Reshaping a minibinder for the outer-membrane lipoprotein carrier protein

The starting design is a 65-residue minibinder of three helices, aimed at the outer-membrane lipoprotein carrier protein. Its first helix and the following loop lie against the target's strands and adjoining loops, while the other two helices add smaller patches of contact. Every structure and binding effect described here is computed, not measured.

Target sequence: MRNRIIVSACAALAMFAIQAPAHAAATDQLQSFVTGVKSARGEFTQRQVKGQGANGKVTGTSSGTFVFSRPGKFTWRYTKPYDQLLQADGQTLYIYDKDLNQVTERKLDGALGSSPAAILFGSNDLEKNFVVKNGPTRDGVEWLELTPKAKDTQFERIGIGFKAGNLEAMELRDAFGNTTLLTFTGMQKNPPLAADAFRFTVPKGADVMKQ

Starting design: SEEERKEKRRRIVARAPGVLTLGLDVDVFDEFEKMFRALVVEGDPEAEEEFEDLLEIYRAIKAAR

Folding the sequences together gives this model.
Amino acid sequence: MRNRIIVSACAALAMFAIQAPAHAAATDQLQSFVTGVKSARGEFTQRQVKGQGANGKVTGTSSGTFVFSRPGKFTWRYTKPYDQLLQADGQTLYIYDKDLNQVTERKLDGALGSSPAAILFGSNDLEKNFVVKNGPTRDGVEWLELTPKAKDTQFERIGIGFKAGNLEAMELRDAFGNTTLLTFTGMQKNPPLAADAFRFTVPKGADVMKQ
Amino acid sequence: SEEERKEKRRRIVARAPGVLTLGLDVDVFDEFEKMFRALVVEGDPEAEEEFEDLLEIYRAIKAAR
């Protein structure tokens, strides 16, 4: 007798929880991330995939760490299989290949474009440069699909995956049939950062290439 | 040695993916070509194929602009 009343109450609660529209929820997560996460640090794993869908084949794996402070300050460091640092201090972009002891310098202005770097490290005006729509939900990851509005970009589509309000993954599909999968782990949102966290000092004896 | 040269080539080729992955508008491929030719033994078809694949991607990106 008492069990029938409990079942009815549980069913009502389940129906209420199901009614949130998927598009609004995914858009809200993106909006919360770009406006609420001004800085972050964490780790990434990168997988290169040749081909699409079930026919995709992993052709390379790399990993490293990141730190960013929007807009335009970031460290993106590959630590495996090789050491490469991409770092911006808000004005200058540095690319340091430790094994070659070589640095490339470029003004940051204009270097981000309509790109994954602009989404992660740029300003939060994404709808100016992208058409944003819902993607699938898979294994608790809610995907958004960003299509660049520019026709001459290398990216056909950029996927952003959120899990419980946290940036979980990015899927970077280029126009040449390649897909890059980024998975983020250990992310700390809005951590304290030192005033000089993004200062780059050119190593002694490094070859410097200015652009 | 042969194995040393292959490892150096892999290190050079690995440098380009960060720029391509993040979609940064930085022209590093002319200097990358110079470094490849200076550091990797010429006449290695496998290394030349890997390098040419990266250059083909870069040229296609530039042509699309």

The binder's Leu22 and Leu24 sit among the target's hydrophobic Trp76, Phe121 and Leu93. Its Arg11 and Arg15 form salt bridges with target Asp99 and Asp97, and its Asp25 pairs with target Arg106.

The first variant changes leucine 20 to valine and aspartate 25 to glutamate, and it ranks lower than the start. Originally, the backbone of Leu20 hydrogen-bonds to target Gln154, while Asp25 holds target Arg106 and Ala111. The variant cannot be placed reliably on the target, so neither mutation can be singled out.

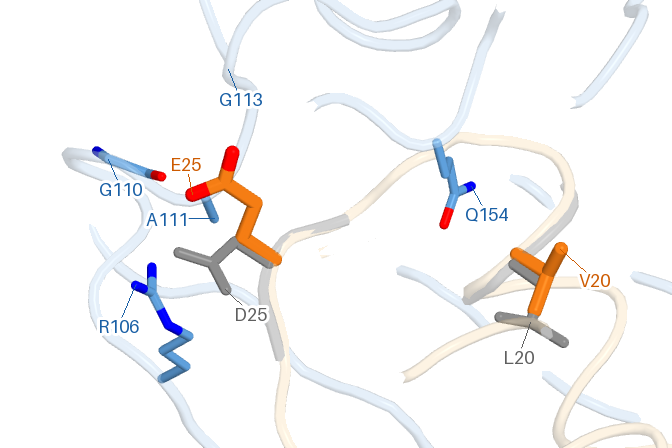
Leucine 20 to valine and aspartate 25 to glutamate, with old side chains gray, new ones orange, and target residues including Arg106, Ala111 and Gln154 blue. The close-ups each come from a single predicted structure, whose polar contacts are dashed; the text counts only contacts that most of the models share.

Changing isoleucine 61 to valine, in the third helix, is predicted to be tolerated. The shorter side chain keeps its contact with target Gln154 but no longer reaches Phe176, apparently at little cost. The start remains the running best.

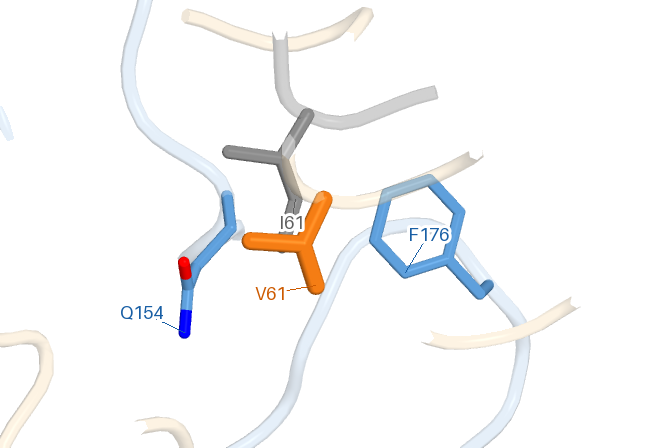
Isoleucine 61 to valine, beside target Gln154 and Phe176.

Combining glycine 18 to alanine with isoleucine 61 to valine outperforms the start in silico. Gly18, in the first helix, only grazes the target, whereas alanine's methyl group rests against target Tyr78 and Leu86. Since Val61 alone makes no clear difference, Ala18 probably supplies the gain, by filling a small hydrophobic gap or steadying the helix. Both mutations carry forward.

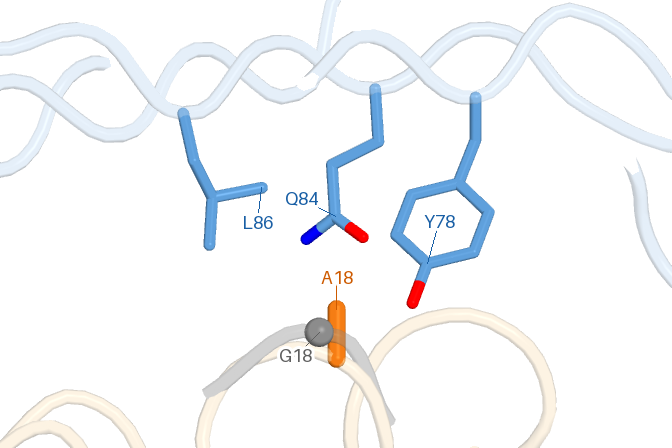
Glycine 18 to alanine, with target Tyr78, Gln84 and Leu86.

Threonine 21 to alanine, paired with valine 61 to isoleucine, is a predicted loss. Thr21 hydrogen-bonds to target Gln46, while alanine touches Leu182 instead. Ile61 meets target Thr153 as well as Gln154. Position 61 mattered little earlier, so the smaller side chain at 21 is the likelier cause, though it is not tested alone.

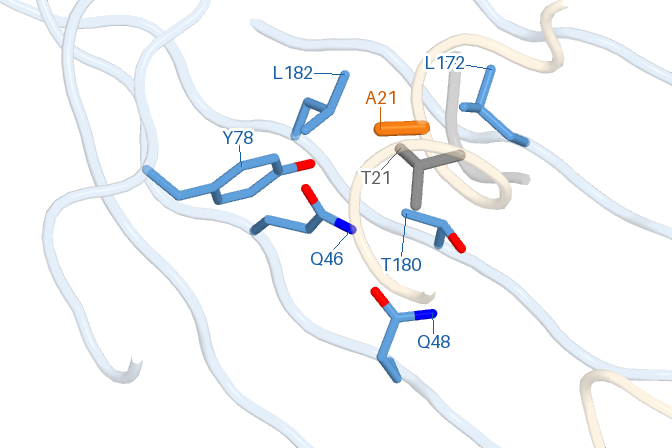
Threonine 21 to alanine, near target Gln46, Thr180 and Leu182.

With arginine 15 to leucine, the design underperforms in silico. In the running best, Arg15 forms a salt bridge with target Asp99 and lies against Tyr82, Gln84 and Asp97. Leucine reaches only target Ile95, and the binder shifts position. In this setting, the arginine seems to anchor the first helix to the acidic patch, and it stays.

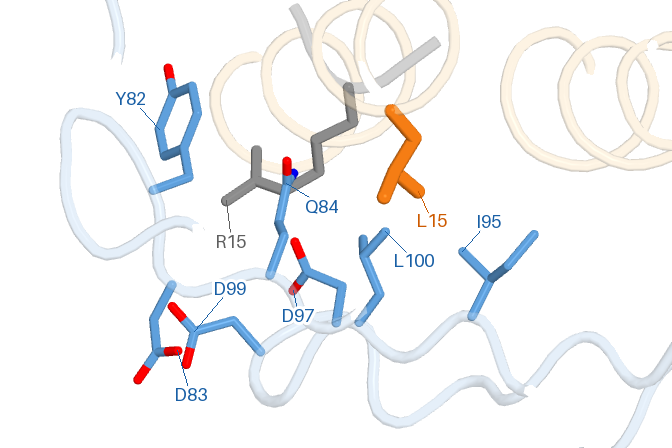
Arginine 15 to leucine, with target Tyr82, Gln84, Ile95, Asp97 and Asp99.

Proline 17 to glutamine brings a large predicted gain and joins the running best. Proline has no consistent partner, while glutamine lies against target Gln48. Elsewhere on the helix, Lys8 meets target Leu100, Arg10 meets Tyr82, and Arg11 forms a salt bridge with Asp99 as Arg15 draws away from it. Proline cannot donate a backbone hydrogen bond, so replacing it may let the whole helix settle better.

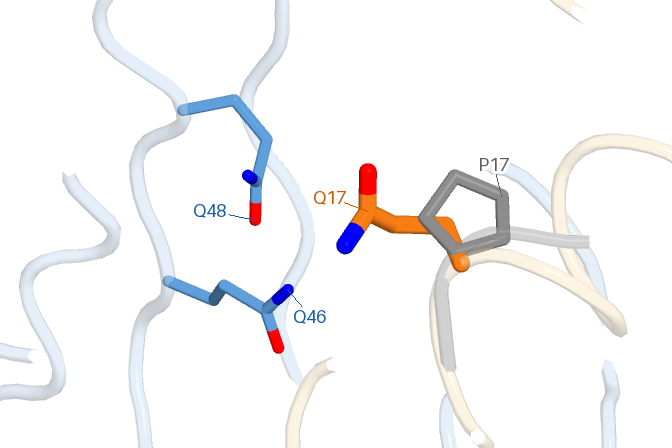
Proline 17 to glutamine, beside target Gln46 and Gln48.

In the third helix, isoleucine 57 to alanine is predicted to be damaging. Isoleucine presses against target Gln154 and Phe176, but alanine only brushes the latter. Covering that aromatic ring from here probably takes a larger hydrophobic side chain.

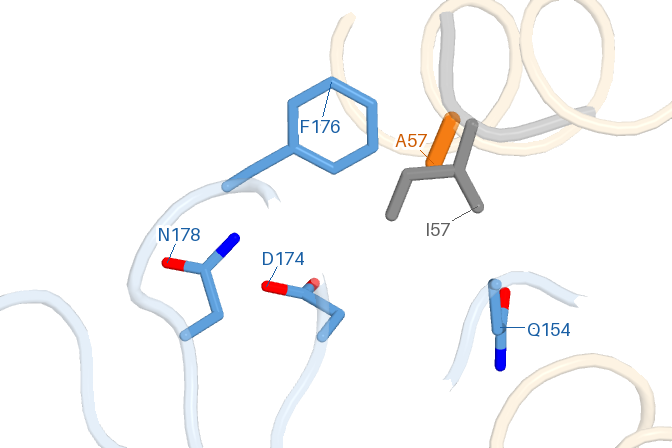
Isoleucine 57 to alanine, near target Gln154 and Phe176.

Leucine 24 to valine leaves the ranking about level and is not adopted. Both side chains reach from the binder's loop to target Leu93, which suggests that this hydrophobic spot allows some variation in size.

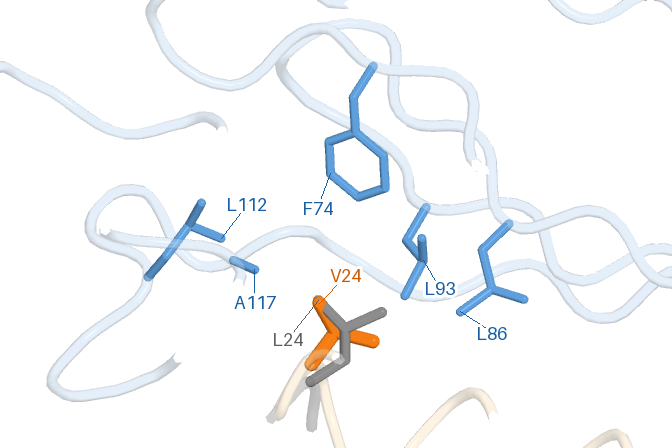
Leucine 24 to valine, among target Phe74, Leu86 and Leu93.

At the binder's C-terminus, arginine 65 to lysine is predicted to be neutral. Either residue rests against target Asp152, as one might expect of two long, positively charged side chains. Arginine stays.

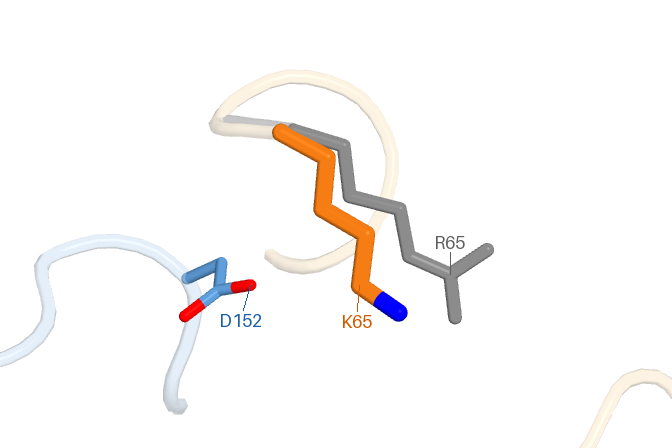
Arginine 65 to lysine, next to target Asp152.

Changing leucine 22 to valine makes the design less likely to bind, by the model. Valine keeps the contact with target Trp76 and the backbone hydrogen bond to Ala117, and even adds packing against Leu86 and Ala117, so its own contacts do not explain the loss. The binder's Ala18 does lose touch with target Leu86, and valine's branching close to the backbone may suit the helix poorly.

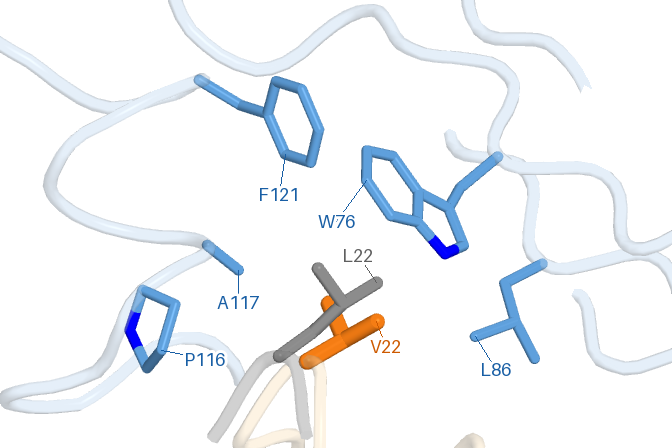
Leucine 22 to valine, with target Trp76, Leu86 and Ala117.

Aspartate 27 to histidine, in the second helix, ranks alongside the running best without replacing it. Both residues merely skim target Arg106, so the negative charge here seems to contribute little.

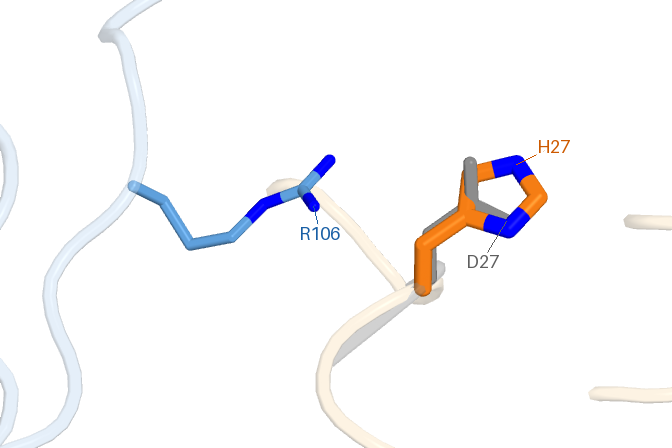
Aspartate 27 to histidine, beside target Arg106.

Together, arginine 11 to threonine and glycine 23 to valine produce a large predicted loss. Arg11 by now forms salt bridges with target Asp97 and Asp99 and also contacts Tyr82, Gln84 and Leu100. Threonine retains only Leu100. In the loop, where glycine made only glancing contact, Val23 meets target Leu93 and Ala111, and the binder's Leu24 loses Leu93. Lost charge pairing and a crowded loop are both plausible causes, and this variant cannot separate them.

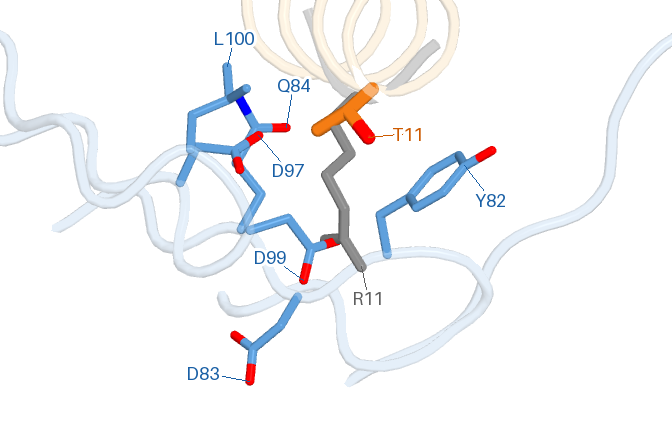
Arginine 11 to threonine, with target Tyr82, Asp97, Asp99 and Leu100.

Valine 28 to aspartate ranks lower. Valine, on the second helix, lies against target Thr104 and Arg106. Aspartate keeps Thr104 and hydrogen-bonds to Gln211, but makes no salt bridge with Arg106. That hydrogen bond may not repay the cost of partly burying a charge.

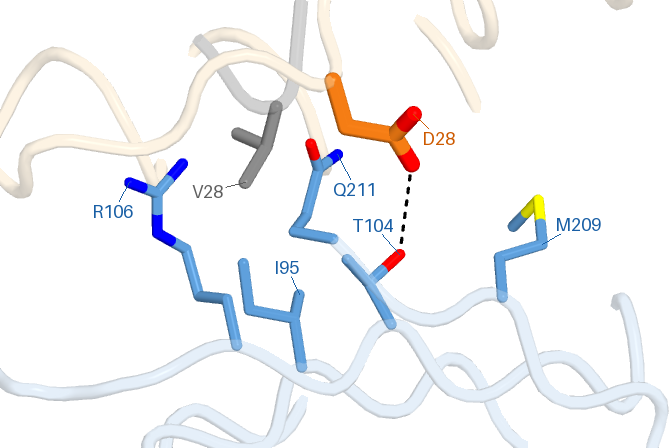
Valine 28 to aspartate, near target Thr104, Arg106 and Gln211.

Aspartate 25 to asparagine is predicted to be tolerated, and the running best is unchanged. The salt bridge to target Arg106 gives way to packing and a backbone hydrogen bond with Ala111. Meanwhile the binder's Glu31 pairs with Arg106, which may compensate.

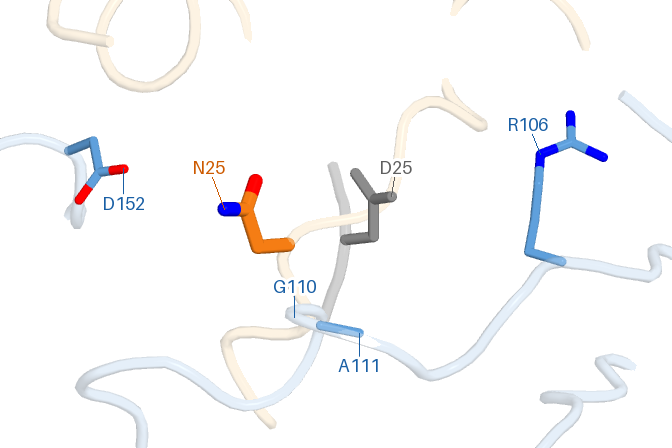
Aspartate 25 to asparagine, with target Arg106 and Ala111.

Arginine 15 to leucine, tried on the current running best, ranks higher and is kept. Here Arg15 has no salt bridge to lose, since it touches target Ile95 and hydrogen-bonds to Gln102. Leucine fits against Gln84 and Ile95, while the binder's Val28 and Phe32 also close in on Ile95 and its Met35 reaches target Leu100. The same mutation was a predicted loss earlier, and the only sequence difference is Gln17. With Arg11 now serving the acidic patch, position 15 appears free to join a hydrophobic cluster.

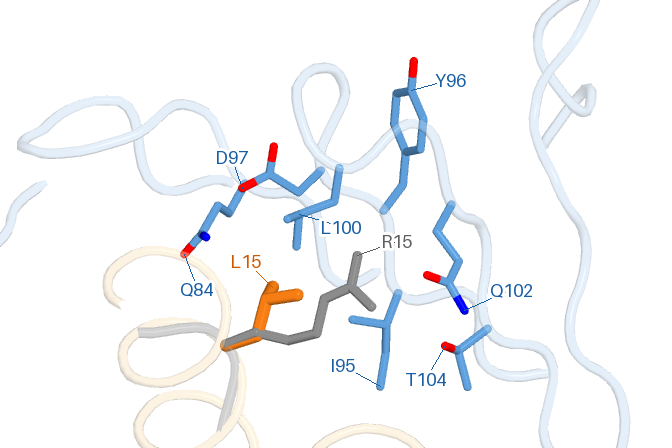
Arginine 15 to leucine, with target Gln84, Ile95, Leu100 and Gln102.

Pairing threonine 21 to valine with valine 61 to isoleucine gives no clear predicted change, and neither is kept. Val21 trades the hydrogen bond to target Gln46 for packing against Gln46, Thr180 and Leu182, while Ile61 adds target Asp152. Set beside the earlier alanine variant, this suggests that filling the space at 21 matters more than the hydrogen bond itself.

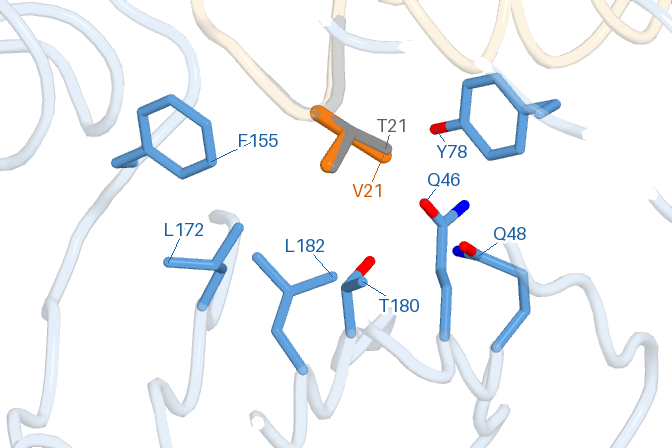
Threonine 21 to valine, near target Gln46, Thr180 and Leu182.

The best design overall carries arginine 15 to leucine, proline 17 to glutamine, glycine 18 to alanine and isoleucine 61 to valine. It ranks far higher than the start, and its interface is predicted with confidence.

Final design: SEEERKEKRRRIVALAQAVLTLGLDVDVFDEFEKMFRALVVEGDPEAEEEFEDLLEIYRAVKAAR

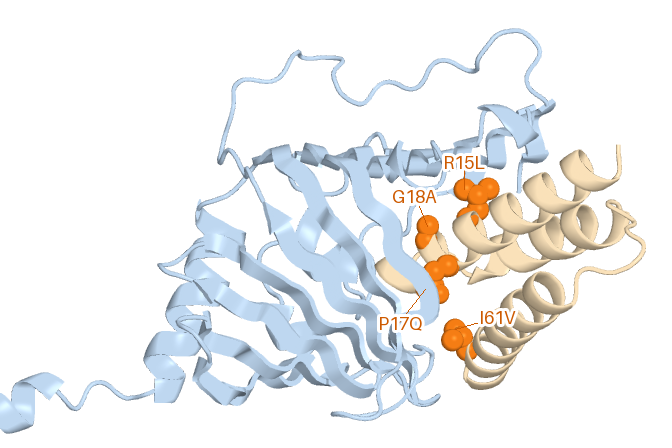
The whole final complex, with the target pale blue, the binder pale orange, and side chains that differ from the start as orange spheres.

Against this target, the predictions favor a regular first helix that carries most of the interface. It offers arginine at 11 to target Asp97 and Asp99, glutamine at 17 to Gln48, alanine at 18 to Tyr78 and Leu86, a threonine-sized residue at 21 to Gln46, and leucine at 22 to Trp76. Once Gln17 is present, they also favor leucine at 15, clustered with the binder's Val28 and Phe32 around target Ile95. Hydrophobic side chains at 24 and 57 complete the interface against target Leu93 and Phe176.

Binder positions 24, 25, 27, 61 and 65 each accept a substitution with little predicted effect. The predictions argue against proline at 17, valine at 22, aspartate at 28 and alanine at 57, and probably against glycine at 18 and alanine at 21. They also disfavor Val20 combined with Glu25 and, much more strongly, Thr11 combined with Val23.